# A nanobody against a plasmid stabilization protein

A glutamate on a helix of the target sits at the center of this site, approached by both CDR1 and CDR3 of the starting nanobody. The target is a plasmid stabilization system protein from Methanomicrobiales.

Target sequence: MQIRIEDRAKEFIRGLPEKDRRIIGEHIEELIHHPHARWNIKRLKTKKPHWRMHISWKYTLFYSIDADMILIEKIMTIEQAHKKYGKI

Starting nanobody: QVQLVESGGGLVQAGGSLRLSCAASGSSFTRNIMGWYRQAPGKERELVAAINSSGSTNYADSVKGRFTISRDNAKNTVYLQMNSLKPEDTAVYYCNFARLTREEGIIRAKYYWGKGTPVTVSS

Modelled complex:
Amino acid sequence: MQIRIEDRAKEFIRGLPEKDRRIIGEHIEELIHHPHARWNIKRLKTKKPHWRMHISWKYTLFYSIDADMILIEKIMTIEQAHKKYGKI
Amino acid sequence: QVQLVESGGGLVQAGGSLRLSCAASGSSFTRNIMGWYRQAPGKERELVAAINSSGSTNYADSVKGRFTISRDNAKNTVYLQMNSLKPEDTAVYYCNFARLTREEGIIRAKYYWGKGTPVTVSS
């Protein structure tokens, strides 16, 4: 099992306060144990299967799973995600 | 190599409690997540609870408020206190040790599994 973080997500994380970077990193590591059901994780109905995870009531993280790999595709604030995709 | 030994399973009536233990031996790893999975007949193995070395916990919604995971880092041992047990908690419970390594933008996990300890909750 591995988790890969795409460049745009890495760039977003680098621009955050240290405390928020640490919290996001811990939530990303927790995806190693991807649960069937969890209150802050939802499967999205898109062309490709995707999930989103809410972190600390502040961030929305988008990811996909392919075999043994989890790809962290992008991260934004919950406000940004709401504006772009509606309430998710 | 990491070896995991579970204990504490058994038969209990609904509403009862059990405490599972899992001792890891041979571990010299700095970064890991330990946890419990369960598998009922005909179902997929599912995460129950996990805890990292800092004590941060993660629970499946179905057990939140009833189960408590904890760990003793000095003994490399994880515990699962299961209260208010229900028949749907009946499963084989597996200890998991996930050894983490990190490189820039990549997190890799190697999983180690216990043999499993059966838990049966009768109505």

Numbering runs sequentially along each chain and follows no antibody scheme. Nothing here has been measured: all structures and effects on binding are computed predictions.

That glutamate is target Glu29, which forms salt bridges with binder Arg31 and Arg102. Nearby, target His33 meets the binder's framework residues Tyr37 and Leu47, while CDR3 makes backbone hydrogen bonds with target Met1, Ile3 and Ile5. Each variant mutates the best binder so far, called the incumbent, and is compared with it.

## The N-terminal strand and the acidic helix

We begin with p.Ile106Val/p.Ala109Arg in CDR3. Ile106 lies against target Gln2 and Arg4, while Ala109 touches target Ile32 and makes a backbone hydrogen bond with Met1. Predicted affinity falls sharply, and the starting design stays. The variant cannot be placed reliably, so we can only infer that arginine is too bulky here or that valine covers the strand less well.

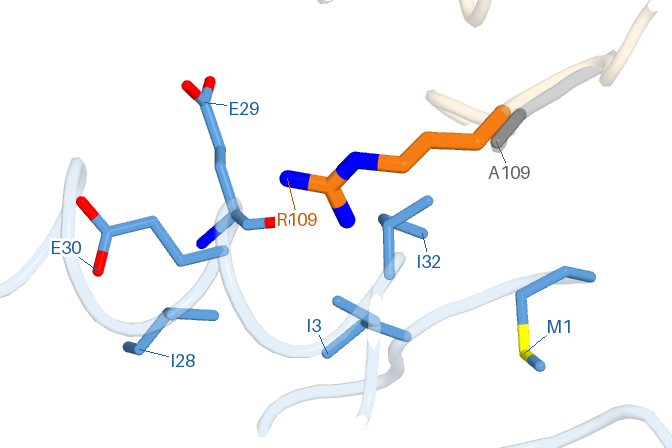
Mutation p.Ala109Arg, overlaid on the earlier pose near target Met1 and Ile32, with the old side chain gray, the new one orange and target residues blue. In every panel, a dashed line is a polar contact in that particular model; the description keeps to bonds found in a majority of the models.

In CDR2, p.Ser54Arg/p.Ser56Arg replaces Ser54, which has no lasting contact, and Ser56, which grazes target Glu30. Predicted affinity rises, and this variant becomes the incumbent. Arg54 forms a salt bridge with target Glu26, despite lying near the positive Arg22. Arg56 forms one with target Glu30 and hydrogen-bonds to His27. Long cationic side chains probably reach acidic groups that the serines cannot engage.

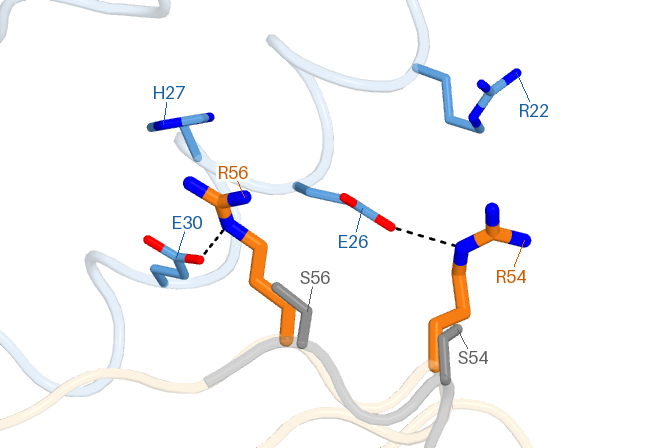
Mutations p.Ser54Arg/p.Ser56Arg beside target Arg22, Glu26, His27 and Glu30.

Variant p.Arg54Tyr/p.Arg56Tyr exchanges those partners of target Glu26 and Glu30 for aromatic residues. The calculation strongly disfavors it and yields no dependable binding geometry. Tyrosine can donate a hydrogen bond, but that apparently does not replace a positive charge.

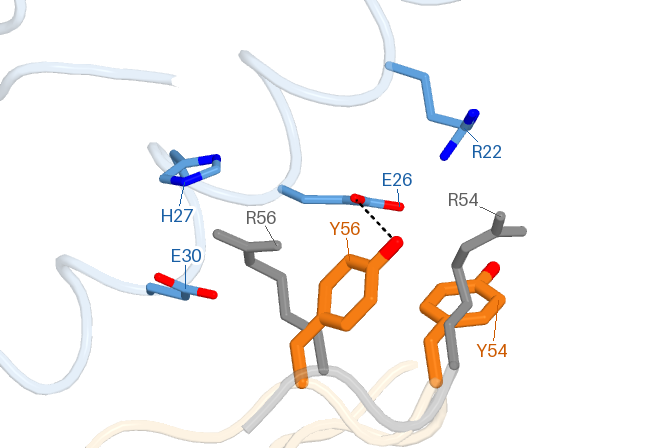
Mutations p.Arg54Tyr/p.Arg56Tyr with target Arg22, Glu26, His27 and Glu30.

Next comes p.Arg31Phe/p.Tyr111Trp. Arg31 in CDR1 pairs with target Glu29, while Tyr111 in CDR3 touches target Met1 and hydrogen-bonds to the Ile32 backbone. Predicted affinity is essentially unchanged, so the incumbent stays. Phe31 rests against target Glu29 and Trp111 against target Ile32, which loses contact with binder Ile33 and Leu100. The new aromatic packing may roughly offset the lost interactions.

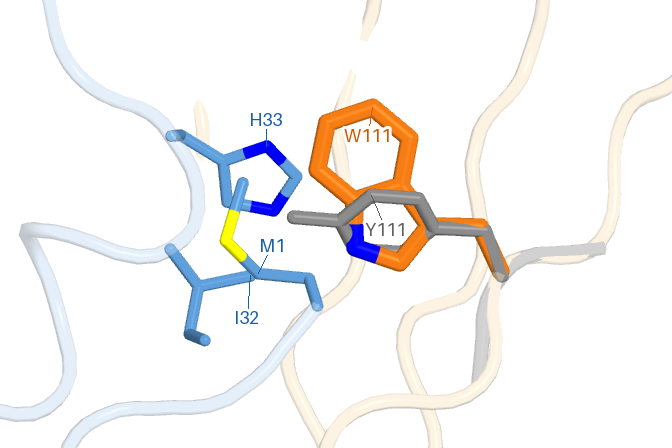
Mutation p.Tyr111Trp near target Met1, Ile32 and His33.

## Around target Glu30 and Ile32

In p.Asn58Ile/p.Ala109Pro, CDR2's Asn58 starts with a hydrogen bond to target Arg38, and Ala109 with its contacts to target Met1 and Ile32. The pair is predicted to stabilize the complex and is carried forward. Ile58 now leans on target Glu30, and Pro109 fits against target Met1, Gln2 and Ile32. The backbone bond to Met1 disappears, as does the salt bridge from binder Arg102. Better packing and a stiffer CDR3 plausibly outweigh those losses.

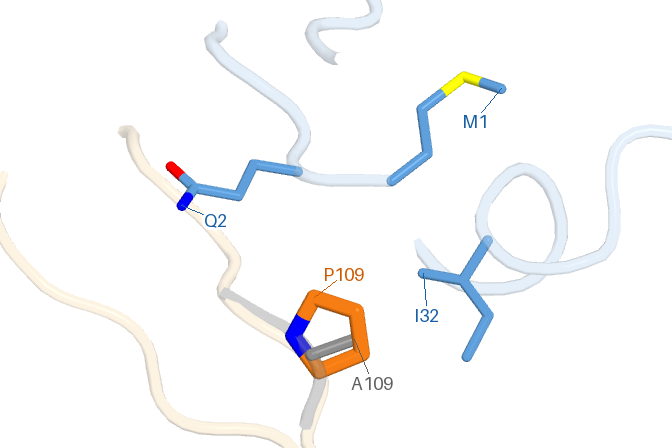
Mutation p.Ala109Pro beside target Met1, Gln2 and Ile32.

Consider p.Arg31Gln/p.Arg56Gln, which alters the arginines paired with target Glu29 and Glu30, respectively. Predicted affinity decreases greatly, and no trustworthy pose emerges. Glutamine is polar but uncharged. Since an earlier variant tolerates a neutral residue at position 31, losing Arg56 is the likelier cause.

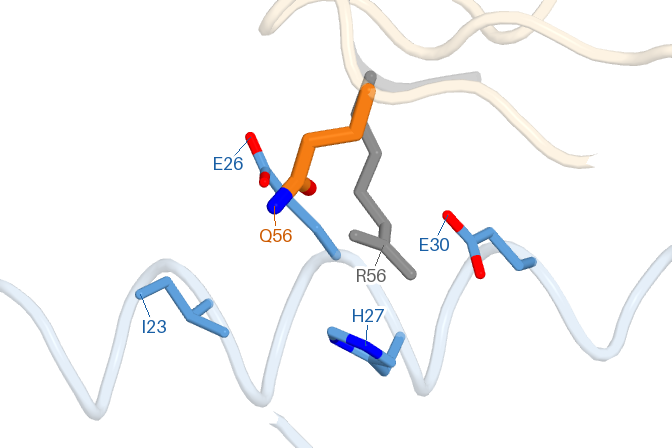
Mutation p.Arg56Gln, superimposed on the earlier pose near target Glu26, His27 and Glu30.

Within CDR3, p.Leu100Phe/p.Tyr111Arg changes a leucine lying against target Glu29 and Ile32, and a tyrosine that touches target Ile32 and bonds to its backbone. Predicted affinity increases, giving a new incumbent. Phe100 keeps the leucine's partners, Arg111 keeps the hydrogen bond, and binder Arg102 regains its salt bridge with target Glu29. The ring may cover the helix more fully, and added positive charge may suit this acidic surface, but the effects cannot be separated.

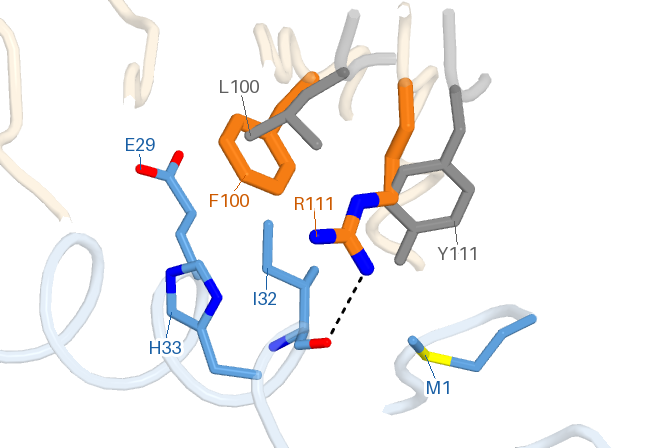
Mutations p.Leu100Phe/p.Tyr111Arg with target Met1, Glu29, Ile32 and His33.

Variant p.Arg56Gln/p.Ile58Leu changes two CDR2 residues that meet target Glu30, with Arg56 also bonded to target His27. It is predicted to destabilize the complex substantially. Gln56 only brushes target His27, and Leu58 turns toward target His34 and Arg38. Binder Asn52 picks up a hydrogen bond to target Glu30, apparently a poor substitute for the salt bridge and packing.

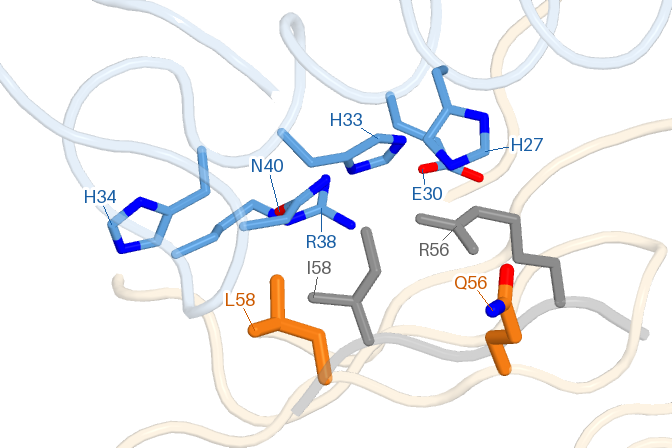
Mutations p.Arg56Gln/p.Ile58Leu among target His27, Glu30, His34 and Arg38.

## The helix from Arg22 to His33

With p.Arg54Gly/p.Phe100Leu, we alter the arginine contacting target Arg22 and Glu26 and the ring contacting target Glu29 and Ile32. Predicted affinity falls steeply. Gly54 makes no persistent contact, whereas Leu100 retains the ring's partners. The missing Glu26 salt bridge probably matters, although glycine's flexibility and leucine's smaller surface may contribute.

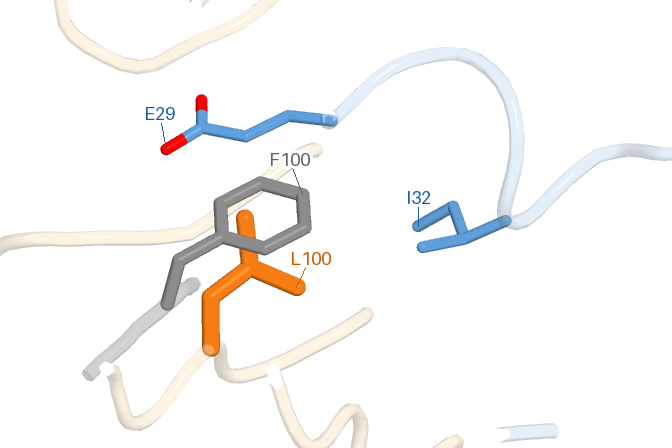
Mutation p.Phe100Leu beside target Glu29 and Ile32.

The CDR2 variant p.Ala50Val/p.Asn52Trp enlarges Ala50, which sits against target His33, and Asn52, which skims target Glu26 and Glu30. It is heavily disfavored by the calculation. Trp52 spreads across target Glu26, Glu29 and Glu30 and hydrogen-bonds to Glu29. However, binder Ile33 loses its packing with target Glu29, and binder Tyr37 and Leu47 lose theirs with target His33. The added bulk seems to make new contacts by displacing established ones.

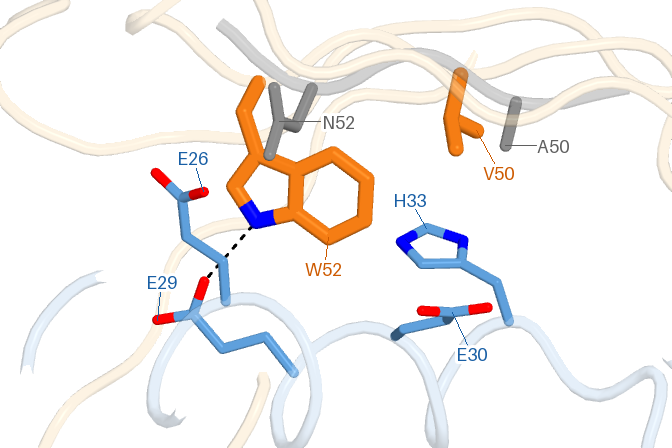
Mutations p.Ala50Val/p.Asn52Trp with target Glu26, Glu29, Glu30 and His33.

Now take p.Ile33Met/p.Arg54Phe. Binder Ile33 in CDR1 touches target Glu29 and Glu30, and Arg54 pairs with target Glu26. Predicted affinity decreases. Met33 keeps the isoleucine's contacts and adds target His33, while Phe54 merely rests against target Glu26. The extra packing probably fails to repay the lost charge pair.

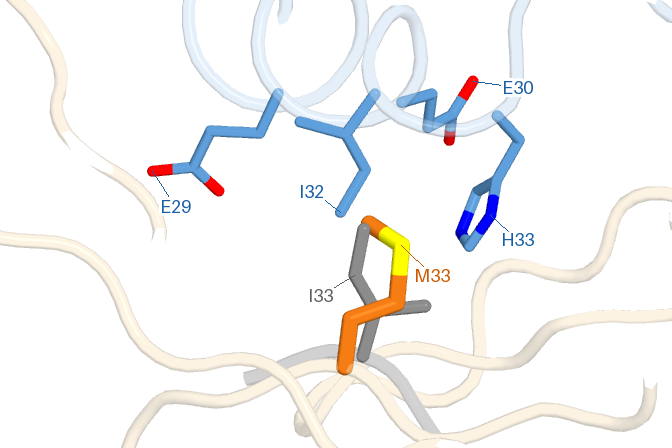
Mutation p.Ile33Met near target Glu29, Glu30, Ile32 and His33.

## The strand at Ile5 and the CDR2 contacts

In p.Arg56Ile/p.Gly105Trp, the outgoing arginine engages target His27 and Glu30, and the CDR3 glycine makes a backbone hydrogen bond with target Ile5. A large fall in predicted affinity follows. Trp105 preserves that bond and reaches target Lys10, Ile13 and Arg14, but Ile56 scarcely meets target Glu30. Even a broad new hydrophobic contact appears unable to compensate for Arg56.

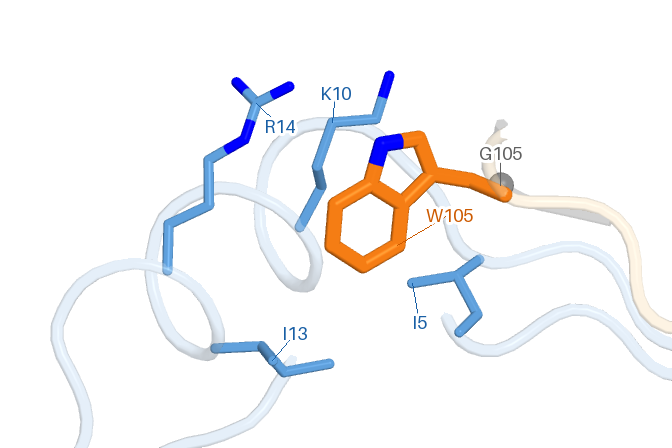
Mutation p.Gly105Trp among target Ile5, Lys10, Ile13 and Arg14.

Variant p.Ile58Ala/p.Gly105Asp changes the same glycine along with the isoleucine resting on target Glu30. The calculation disfavors it. Ala58 has no sustained contact. Asp105 keeps the backbone bond and forms a salt bridge with target Arg4, but also approaches target Asp7. That repulsion, the lost packing or the loss of glycine's backbone freedom could outweigh the new bridge.

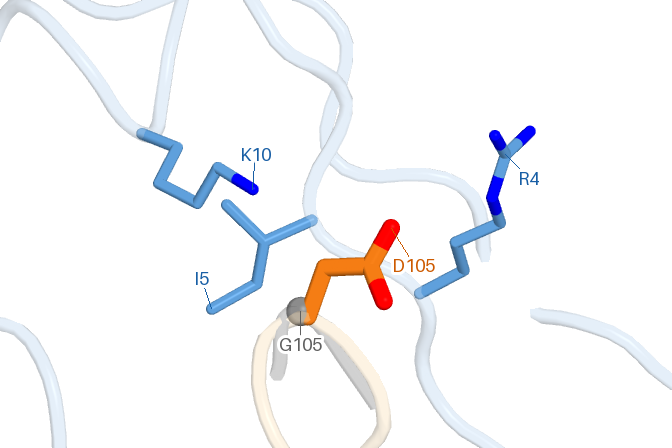
Mutation p.Gly105Asp beside target Arg4, Ile5 and Lys10.

## Target Glu29 and its surroundings

Both positions in p.Phe100Val/p.Arg102Ser face target Glu29: Phe100 covers it and target Ile32, and Arg102 supplies a salt bridge. Predicted affinity decreases markedly. Val100 still touches Glu29 but misses Ile32, and Ser102 finds no regular partner. The shorter side chains presumably cannot span the gap to the helix as well.

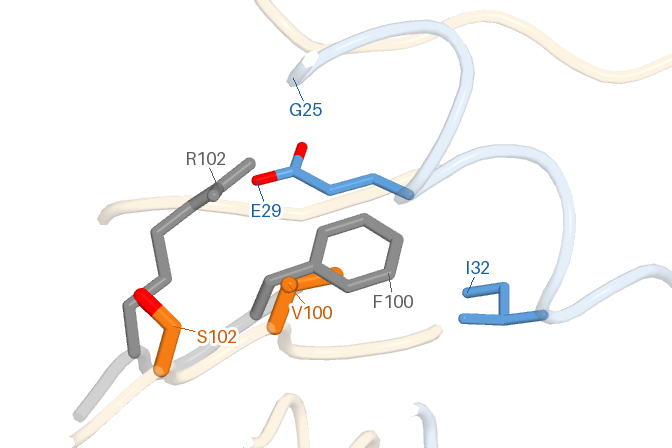
Mutations p.Phe100Val/p.Arg102Ser near target Gly25, Glu29 and Ile32.

Variant p.Ile33Phe/p.Arg56Gly replaces the isoleucine lying on target Glu29 and Glu30 and the arginine holding target His27 and Glu30. It is predicted to destabilize the complex severely, and the binder's placement is uncertain. Removing Arg56 is a plausible explanation, though the new ring could also crowd the helix.

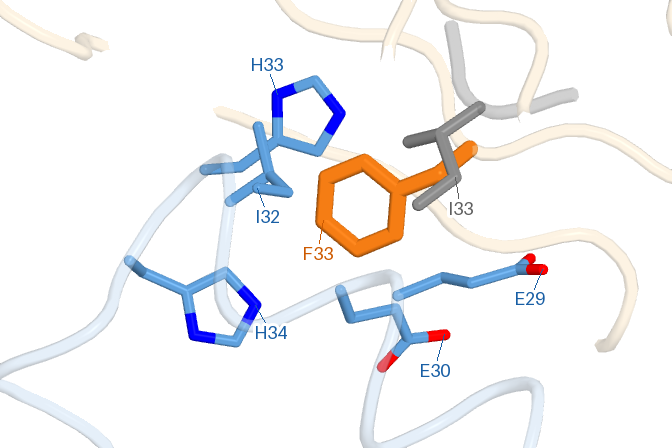
Mutation p.Ile33Phe with target Glu29, Glu30, Ile32 and His33.

In p.Phe100Leu/p.Arg108Lys, Phe100 begins against target Glu29 and Ile32, and Arg108, also in CDR3, touches and hydrogen-bonds to target Gln2. Predicted affinity falls. Leu100 misses Ile32 this time, Lys108 touches Gln2 without the hydrogen bond, and binder Arg102 loses its salt bridge. Even conservative substitutions seem to give up useful reach and geometry.

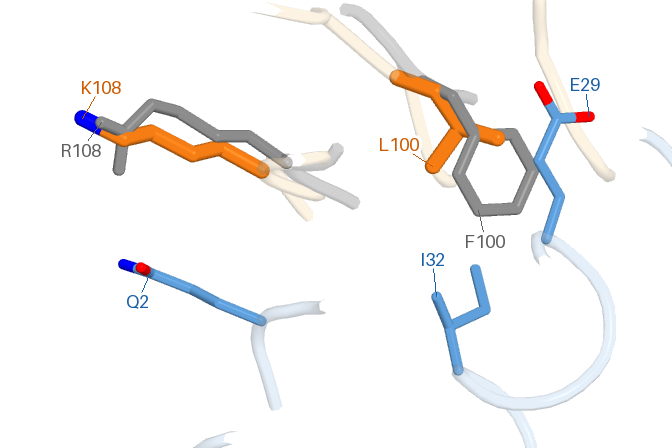
Mutations p.Phe100Leu/p.Arg108Lys beside target Gln2, Glu29 and Ile32.

## The flanks at target Met1 and Glu26

Variant p.Pro109Leu/p.Arg111Tyr replaces the proline nestled against target Met1 and Ile32 and the arginine bonded to the Ile32 backbone. The calculation strongly disfavors it and settles on no convincing arrangement. Because earlier incumbents accommodate Tyr111, suspicion falls on Leu109, which is larger and less constrained than proline.

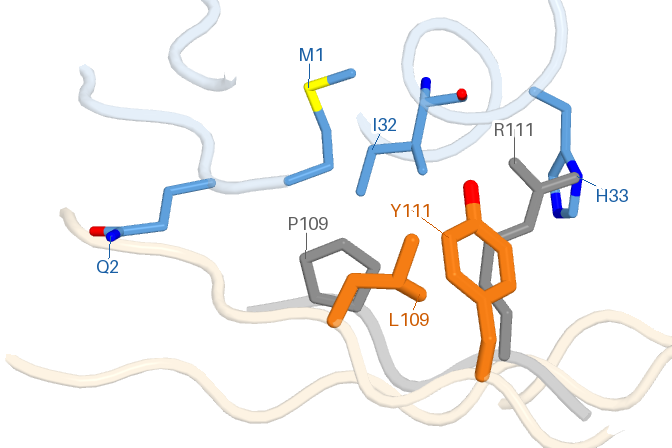
Mutations p.Pro109Leu/p.Arg111Tyr near target Met1, Gln2, Ile32 and His33.

In CDR2, p.Arg54Asn/p.Ile58Leu changes the salt-bridge partner of target Glu26 and a packing partner of target Glu30. Here predicted affinity decreases. Asn54 hydrogen-bonds to Glu26, while Leu58 shifts to target His33 and Arg38. A neutral hydrogen bond probably replaces the charge pair only in part, and leucine's different branching may steer it away from Glu30.

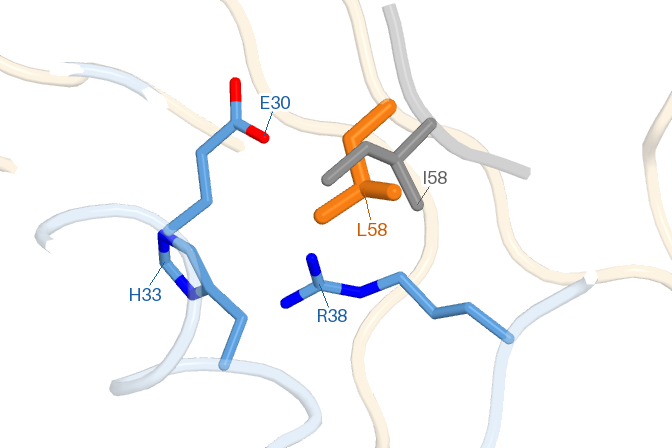
Mutation p.Ile58Leu with target Glu30, His33 and Arg38.

## The whole interface

The best design overall carries p.Ser54Arg/p.Ser56Arg/p.Asn58Ile/p.Leu100Phe/p.Ala109Pro/p.Tyr111Arg. Its interface is modelled with confidence, and its predicted affinity is far above that of the starting nanobody.

Final sequence: QVQLVESGGGLVQAGGSLRLSCAASGSSFTRNIMGWYRQAPGKERELVAAINSRGRTIYADSVKGRFTISRDNAKNTVYLQMNSLKPEDTAVYYCNFARFTREEGIIRPKRYWGKGTPVTVSS

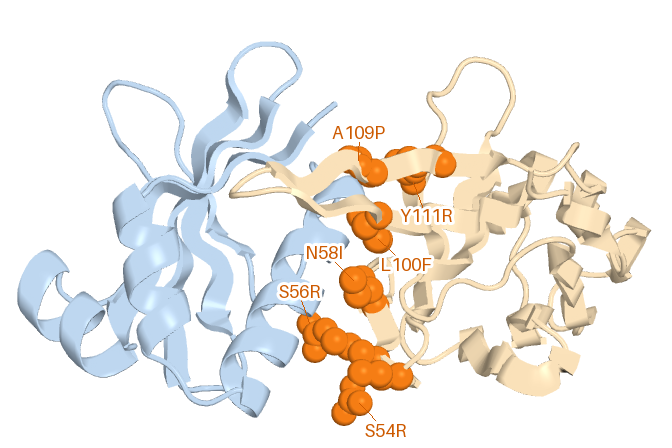
The final complex, with the target pale blue, the binder pale orange and side chains that differ from the start shown as orange spheres.

The predictions chiefly favor long, positive side chains facing the target's acidic helix: binder Arg54 for Glu26, Arg56 for Glu30 and His27, and Arg102 for Glu29. Every variant that removes Arg56 shows a large predicted loss, and every one that removes Arg54 is also disfavored. Binder Arg31 appears more replaceable. Since the mutations come in pairs, these individual assignments remain inferences.

Around those charges, the calculation favors closely fitting nonpolar residues: binder Ile58 against target Glu30, Phe100 against target Glu29 and Ile32, and a compact Pro109 against target Met1 and Ile32. The favored design also keeps backbone pairing from binder Gly105 and Ile107 to the target strand, and hydrogen bonds from binder Arg108 and Arg111 to target Gln2 and the Ile32 backbone.

The predictions argue against neutralizing the CDR2 arginines, shrinking binder position 100, putting a long side chain at 109, or enlarging 50 and 52 together at the expense of framework packing with target His33. On this surface, a new contact is expected to help only when it is worth more than the contacts it displaces.